# Shaping a nanobody against a quinoa cystatin

An arginine reaches out from a strand of this target, with a valine on one side and a leucine two positions away on the other, putting a positive charge amid greasy surface. The target is a cystatin domain-containing protein from Chenopodium quinoa, and the binder is a nanobody (VHH). All structures and effects described here come from computer prediction, so they are plausible but untested.

Target sequence: MSSSAQQKNIPKGRIPVDPKDPKIQEVAPWAVAEYDKEQGKHLVYVRTLKAEREDMCGSTRYFIDLEASDDCKINKYYAQVLEIVCQTPTKKLEEFKQQGNAPIPVAN

Starting nanobody: EVQLVESGGGLVQPGGSLRLSCAASGRTSDLDEMAWFRQAPGQEREFVAGIIVDTGFTLYADSVRGRFTNSRDNSKNTLYLQMNSLRAEDTAVYYCAASSGFTEDDPFNEDDMDYWGQGTLVTVSS

In silico complex, binder last:
Amino acid sequence: MSSSAQQKNIPKGRIPVDPKDPKIQEVAPWAVAEYDKEQGKHLVYVRTLKAEREDMCGSTRYFIDLEASDDCKINKYYAQVLEIVCQTPTKKLEEFKQQGNAPIPVAN
Amino acid sequence: EVQLVESGGGLVQPGGSLRLSCAASGRTSDLDEMAWFRQAPGQEREFVAGIIVDTGFTLYADSVRGRFTNSRDNSKNTLYLQMNSLRAEDTAVYYCAASSGFTEDDPFNEDDMDYWGQGTLVTVSS
């Protein structure tokens, strides 16, 4: 049951991660580059605004609010990345989408 | 706290160049954004150039793109603005600004800047 109408789903087991954590600094730029490769856009990673992780058996899912530049403008994006231990490739981009003019959702 | 001190302003002829410096001191390790703004007489203050401290990514206002270069000296916490091909319209007081912590607004939003310098005057006149 959500605590408010504007807060739809904060999955249990999500742990906040420092945006400057070395793992986030690895995964977030990777997600931008992977999306850029798939879409043929000219995106440059700018910084991470917020990050969470969900630990699972043999894998970790990351939920990342980030900024990236498209041309000469900085836009906000959401990226979801699954990292799987003992697999190649070890990362899979599950979702990448641009946040509109609305504020980046607080995904706690 | 963080203190910002601008320097390098002065009088220059059209087509000339000038380099502004903004020295940051204090608790500078928490800074996330640094930027230059300018205010011409009788006008609102406007964004000129900004830099994301952690990544070095830079953004420029359309009016200065290609003429101004924003850069930062990591070892001295000093932001530089190299201004080339100066025009009369660039005459303004130039302010250095910085913020610590991310905001929900767009980067380099004037209202989100935590620290401001006192400004340095640039006059472009023949």
């Amino acid at each position: 049951m959500s605590s408010s109408a504007q807060q739809k789903n904060i999955p249990k087991g999500r742990i906040p991660v420092d945006p400057k954590d070395p793992k986030i600094q690895e995964v977030a730029p990777w997600a931008v580059a992977e999306y850029d490769k798939e879409q043929g856009k000219h995106l440059v990673y700018v910084r991470t605004l917020k990050a969470e992780r969900e630990d699972m058996c043999g894998s970790t899912r990351y939920f990342i609010d980030l900024e990236a530049s498209d041309d000469c403008k900085i836009n906000k994006y959401y990226a979801q990345v699954l990292e799987i231990v003992c697999q190649t490739p070890t990362k899979k981009l599950e979702e990448f989408k641009q946040q509109g003019n609305a504020p980046i959702p607080v995904a706690n | 706290e963080v203190q910002l001190v601008e320097s390098g302003g002065g009088l220059v002829q059209p087509g000339g160049s000038l380099r502004l410096s903004c020295a940051a001191s204090g608790r500078t390790s928490d800074l996330d954004e640094m930027a230059w703004f300018r205010q011409a007489p009788g006008q609102e203050r406007e964004f000129v150039a900004g830099i994301i401290v952690d990544t070095g990514f830079t953004l420029y206002a359309d009016s200065v793109r290609g003429r101004f270069t924003n850069s930062r000296d990591n070892s001295k916490n000093t932001l530089y603005l190299q201004m080339n091909s100066l025009r009369a319209e660039d005459t303004a007081v130039y302010y250095c600004a910085a913020s610590s912590g991310f905001t929900e607004d767009d980067p380099f939003n004037e209202d989100d800047m935590d620290y401001w310098g006192q400004g340095t005057l640039v006059t472009v006149s023949s």

Numbering runs sequentially along each chain, with no antibody scheme. The arginine is the target's R47. At the start, the binder's CDR1 forms salt bridges from E33 to R47 and from D32 to K20. CDR2 covers the target's V44, V46, C72 and I74, while CDR3 reaches L49, E67 and K76. Mutations are always in the binder, and each design is compared with the baseline, meaning the best design so far.

## CDR3 near the target's K76

E104D is predicted to be harmless. Both the glutamate and the shorter aspartate only graze the target's K76. The nanobody settles in a different position, but the charge is preserved and there is no advantage, so the baseline stays.

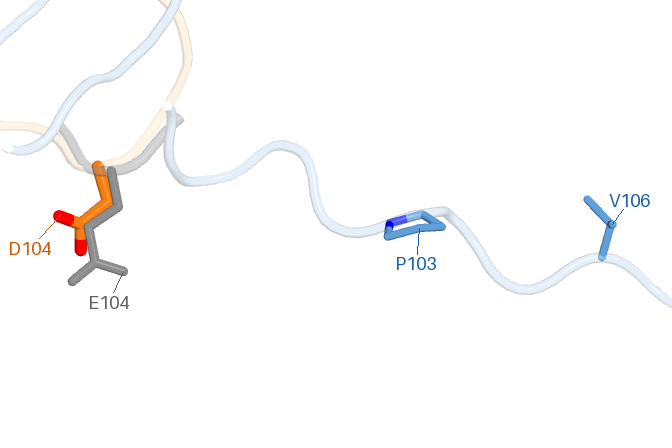
E104D near the target's P103 and V106, with the old side chain gray, the new one orange and target residues blue, as in all close-ups. Dashes in these pictures mark polar contacts in a single prediction; only those that persist from model to model count as bonds in the text.

Next door, D105S is also predicted to be harmless. The binder's aspartate brushes the target's K76, whereas the serine makes a backbone hydrogen bond to it. Neither that bond nor the lost charge seems to matter much, and the mutation is not kept.

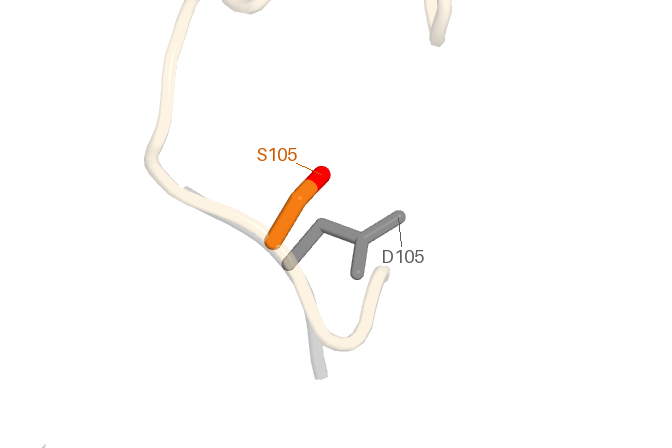
D105S, with no target residue close enough to draw.

## The strand from V44 to L49 and its surroundings

Together, I52E and F57L are predicted to be very harmful. In the baseline, I52 of CDR2 rests on the target's V46 and R47, and F57 spreads across V44, V46, S69 and I74. The mutant has no reliable placement on the target. A charge on a hydrophobic patch and the loss of a broad ring are both plausible causes, which this design cannot separate.

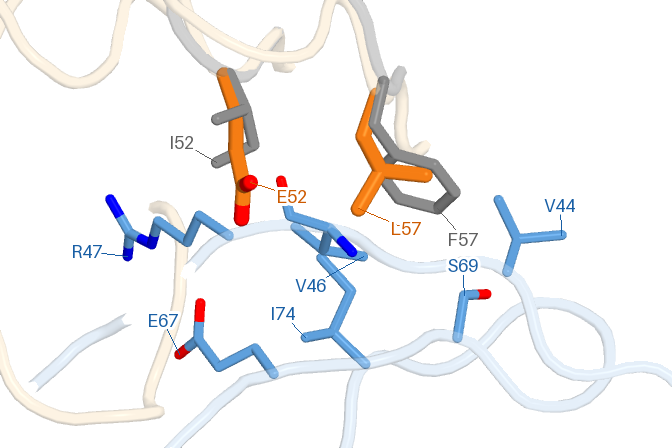
I52E and F57L overlaid on the baseline pose, near the target's V44, V46, R47, E67, S69 and I74.

The pair T55S and F102L is predicted to be helpful, and becomes the baseline. In CDR2, serine keeps the threonine's hydrogen bond to the backbone of the target's V46, but leans on Y45 instead of V46. In CDR3, phenylalanine touched only the target's L49, while leucine reaches P19, R47 and L49. The binder repositions, and its P107 gains contact with R47. Smaller side chains may allow a closer seat, though neither mutation can be credited alone.

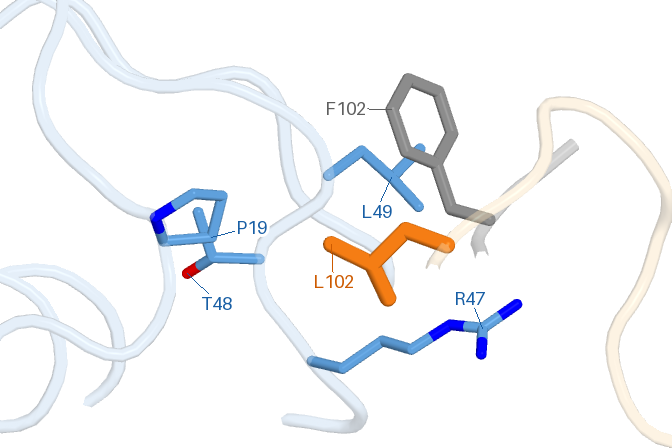
F102L beside the target's P19, R47, T48 and L49.

D105Y is predicted to be harmful. In the new baseline the aspartate skims the target's R47 and E67, and tyrosine does no more. The binder's E33 gains packing against R47, but L102 loses it. Since serine was tolerated here, the trouble is more likely bulk disturbing the loop than the missing charge.

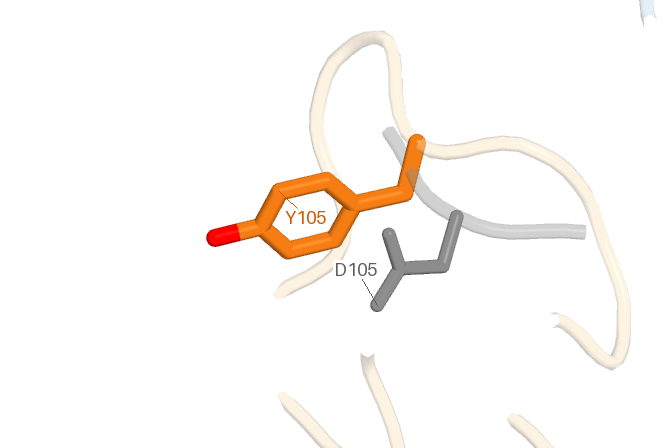
D105Y, with no target residue within drawing range.

For L59V, the predicted effect is very harmful. Leucine lightly touches the target's C72 and I74, valine sits against I74, and the binder's D105 and D106 even gain polar contacts with K76. However, three binder residues lose packing: S55 with the target's Y45, F57 with V44, and P107 with R47. The shorter, branched side chain may tip the nanobody away from that strand.

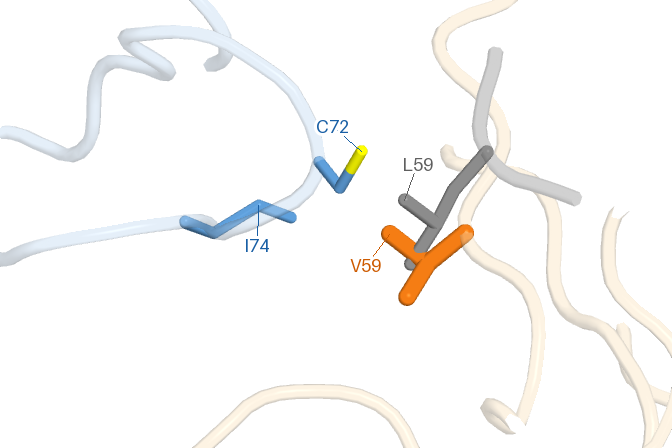
L59V next to the target's C72 and I74.

Combining S55K with L102Y is predicted to be very harmful. The serine held the target's Y45 and V46 backbone, and the leucine lay against P19, R47 and L49. With both enlarged, the model finds no convincing complex. Crowding is a reasonable guess, but either mutation could be responsible.

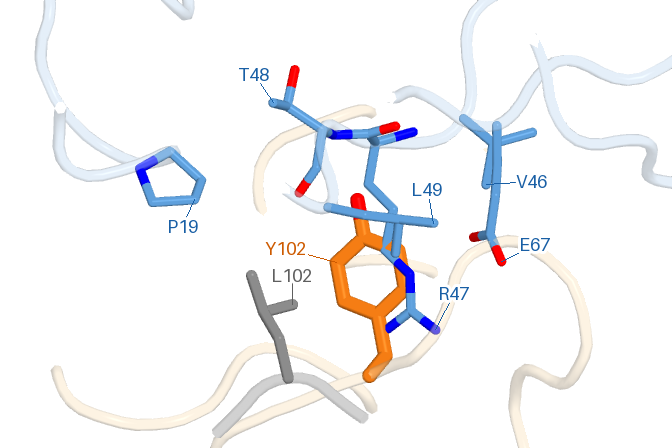
L102Y overlaid on the baseline pose, near the target's P19, V46, R47, T48, L49 and E67.

## Along CDR2 and CDR3

The charge reversal D106K is predicted to be harmful. The binder's aspartate only brushes the target's R47. Lysine instead lies against I104 in the target's C-terminal tail, and the docking changes. A long positive side chain near R47 and K76 may favor a poorer arrangement.

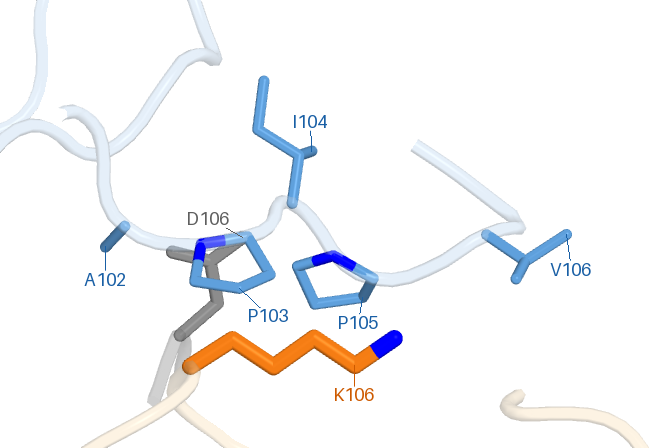
D106K with the old binder overlaid on the new pose, near the target's A102, P103, I104, P105 and V106.

T58I is predicted to be harmless and is left behind. Although it lies between the binder's F57 and L59, neither residue at 58 keeps contact with the target. Neighboring side chains in a strand point opposite ways, so the added hydrophobic surface probably faces away.

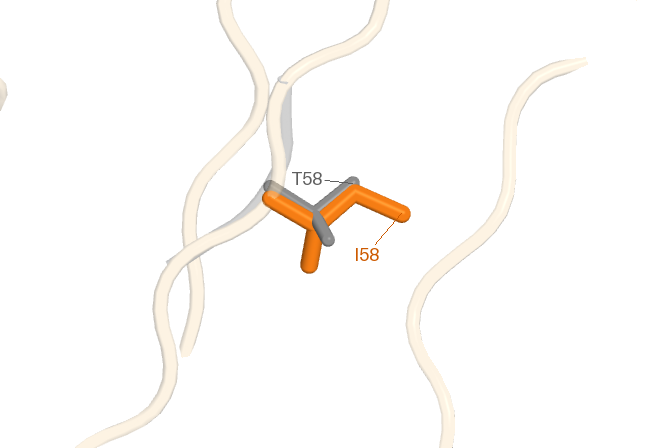
T58I, with no target residue near enough to show.

Proline at 102, in L102P, is predicted to be very harmful. Leucine's contacts with the target's P19, R47 and L49 give way to a complex that cannot be placed with confidence. Proline has less reach and restricts the backbone, and either could spoil this part of CDR3.

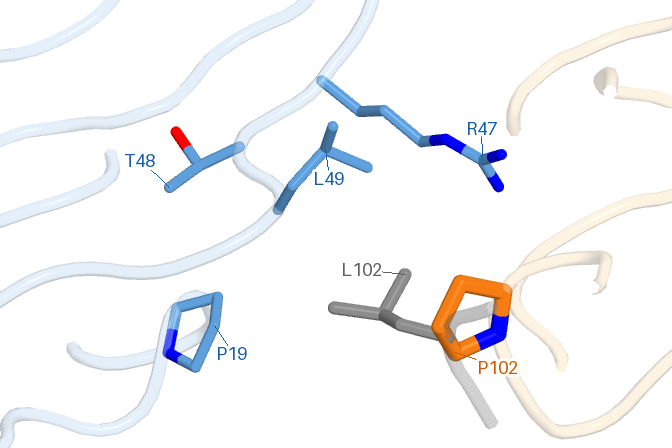
L102P overlaid on the baseline pose, beside the target's P19, R47, T48 and L49.

I52L with P107Y is likewise predicted to be very harmful. The isoleucine sat on the target's V46 and R47, and the proline on R47, E67 and I74. No dependable pose remains. Leucine changes the branching while tyrosine adds bulk and frees the backbone, so this does not show that I52L alone is a problem.

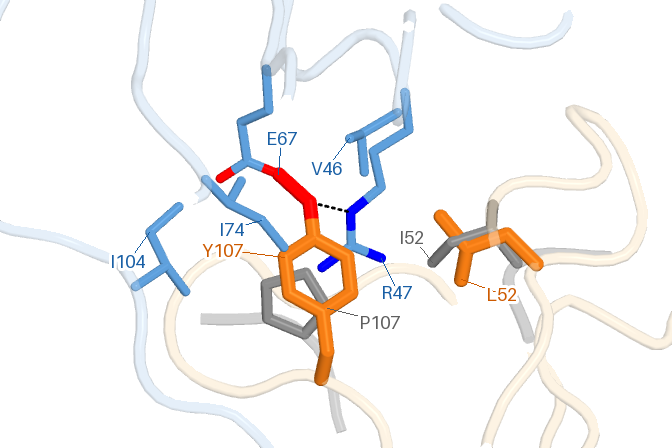
I52L and P107Y near the target's V46, R47, E67, I74 and I104.

## The target's K20 and R47

D54L is predicted to be helpful and joins the baseline. The CDR2 aspartate formed a salt bridge with the target's K20, whereas leucine nestles against both K20 and the helix residue Q25. Exposed salt bridges often contribute little because water competes for both charges. Covering the hydrocarbon portions of two long side chains may be worth more, especially as the binder's D32 can still pair with K20.

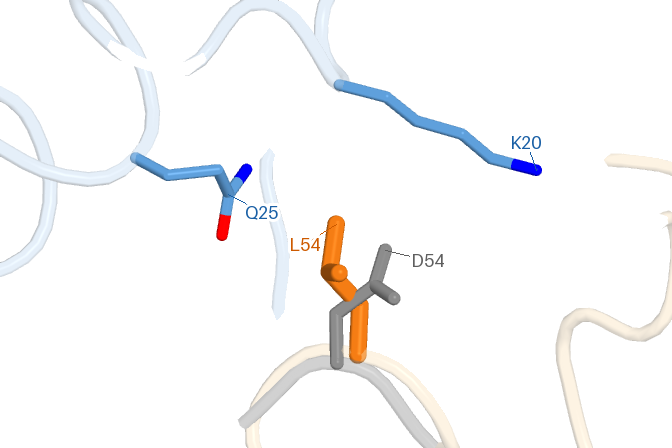
D54L beside the target's K20 and Q25.

In CDR1, E33Y is predicted to be harmless. The salt bridge to the target's R47 becomes a hydrogen bond, and the binder moves. Its T103 gains a backbone hydrogen bond to R47, and D106 no longer sits close to the like-charged target E67. Against that, the binder's L102 loses R47 and E104 loses a backbone hydrogen bond to K76. These changes appear to cancel, and E33 stays.

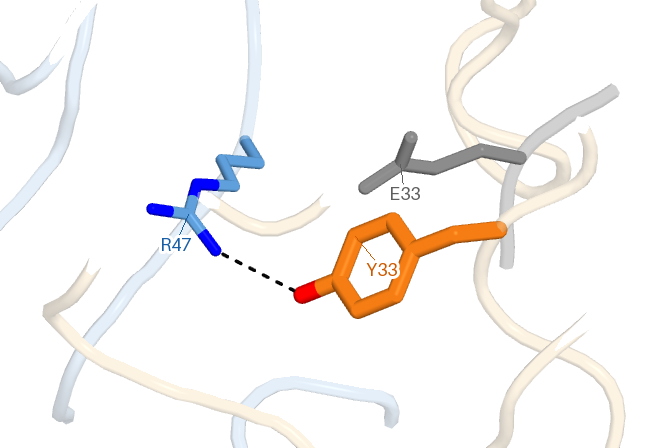
E33Y facing the target's R47.

On its own, I52E is predicted to be very harmful. Isoleucine's contact with the target's V46 and R47 is replaced by no credible docking at all. Glutamate might seem a natural partner for arginine, but this position apparently needs nonpolar packing. The mutation could thus account for the earlier result with F57L, whose own effect remains unknown.

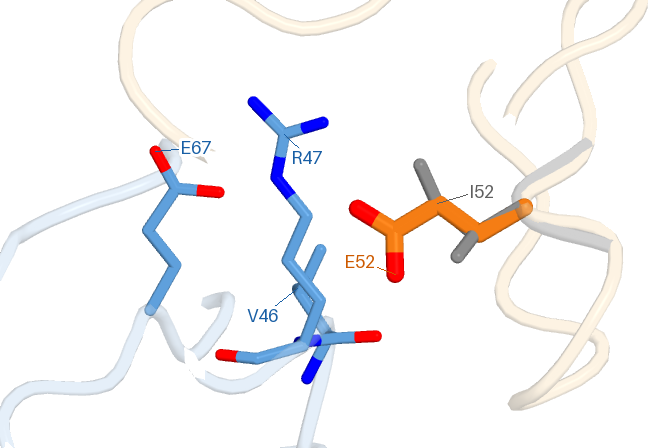
I52E overlaid on the baseline pose, near the target's V46, R47 and E67.

## CDR3 around the target's E67

P107S is predicted to be harmful. Proline fits against the target's R47, E67 and I74, while serine hydrogen-bonds to R47 and E67. The binder's D106 also escapes its close approach to E67. Those polar gains evidently fall short, perhaps because proline both covers I74 and holds the loop in shape.

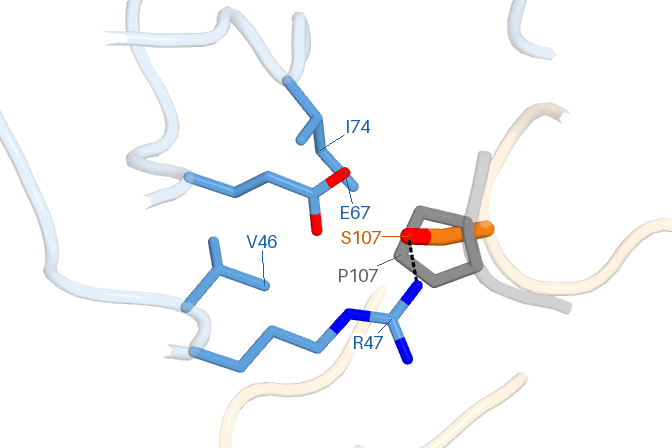
P107S among the target's V46, R47, E67 and I74.

One position earlier, D106P is predicted to be helpful and is carried forward. The baseline's aspartate lies close to the target's negative E67. Proline touches R47 and E67 only lightly, and the binder's P107 loses its E67 contact. Relief of repulsion probably contributes, but lysine also removed the negative charge and did worse. A compact, neutral residue that stiffens the loop fits both results.

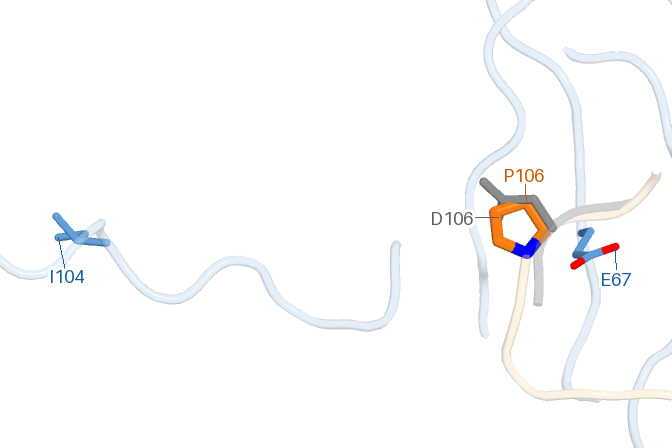
D106P near the target's E67 and I104.

## Elsewhere in the three loops

Farther along CDR3, D112N is predicted to be harmless. Neither side chain has a lasting contact with the target, so removing this charge has little to act on. The baseline is unchanged.

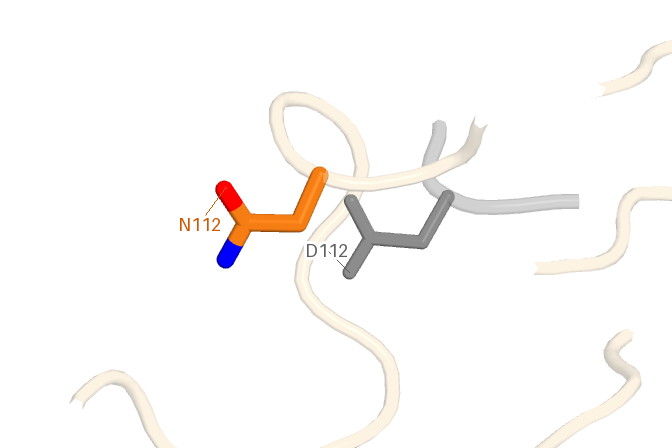
D112N, with no target residue close enough to draw.

The CDR2 pair L54N and S55V is predicted to be very harmful. Leucine covered the target's K20 and Q25, and serine engaged Y45 and the V46 backbone. The mutant cannot be docked reliably. Asparagine gives up hydrophobic surface and valine has no hydroxyl, but their separate costs are unknown.

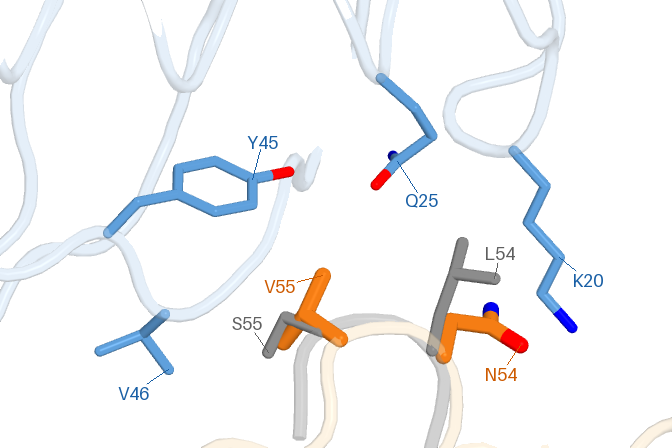
L54N and S55V overlaid on the baseline pose, near the target's K20, Q25, Y45 and V46.

S29R, in CDR1, is predicted to be harmless. Serine grazes the target's K20, while arginine makes no consistent contact and presumably points into solvent. The binder's D30 picks up a backbone hydrogen bond to K20, with no net benefit, so the mutation is not kept.

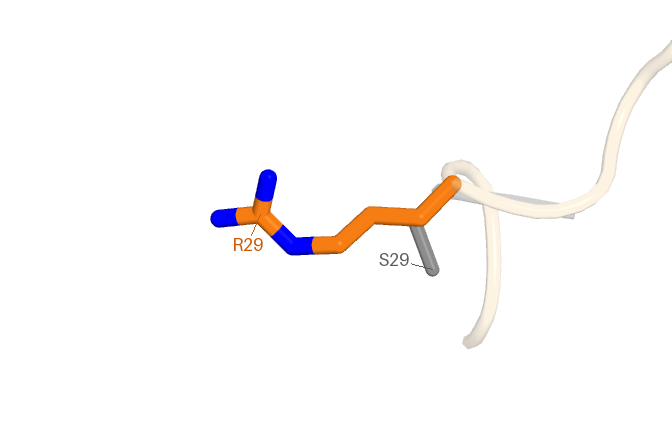
S29R, with no target residue within drawing range.

## What this surface wants

The best design carries D54L, T55S, F102L and D106P. It is predicted to be a large improvement on the start, although confidence in its modelled interface is only moderate.

Final nanobody: EVQLVESGGGLVQPGGSLRLSCAASGRTSDLDEMAWFRQAPGQEREFVAGIIVLSGFTLYADSVRGRFTNSRDNSKNTLYLQMNSLRAEDTAVYYCAASSGLTEDPPFNEDDMDYWGQGTLVTVSS

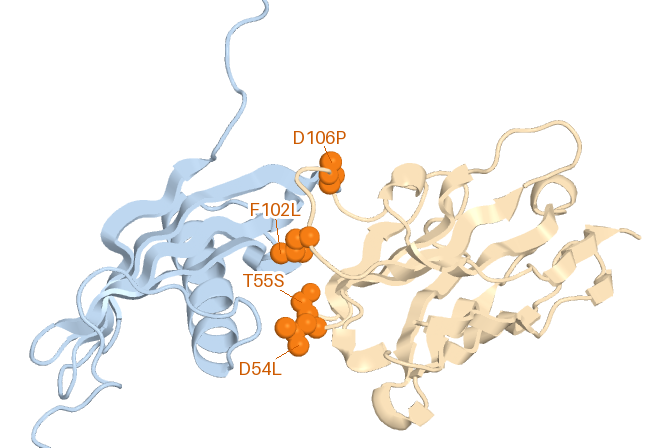
The final complex, with the target pale blue, the binder pale orange and the side chains that differ from the start as orange spheres.

The predictions favor a closely fitted, largely nonpolar surface around the target's V46 and R47. In CDR2, that means isoleucine at 52 on those two residues, leucine at 54 against K20 and Q25, and leucine rather than valine at 59 beside C72. F57 spans the target's V44, V46, S69 and I74, though it was never varied alone. A small hydroxyl residue at 55 supplies the hydrogen bond to the V46 backbone.

In CDR3, they favor leucine at 102 against the target's R47 and L49, proline at 107 on R47 and I74, and a compact, uncharged proline at 106 near E67. The binder's D32 and E33 provide salt bridges to K20 and R47, although tyrosine serves about as well at 33. Positions 29, 58, 104 and 112 tolerate the mutations tried without gaining from them.

The predictions argue against a negative charge at 52, either charge at 106, proline at 102, a bulky ring at 105, and enlarging 55 and 102 together. On this surface, an extra hydrogen bond or salt bridge is not expected to pay for lost packing.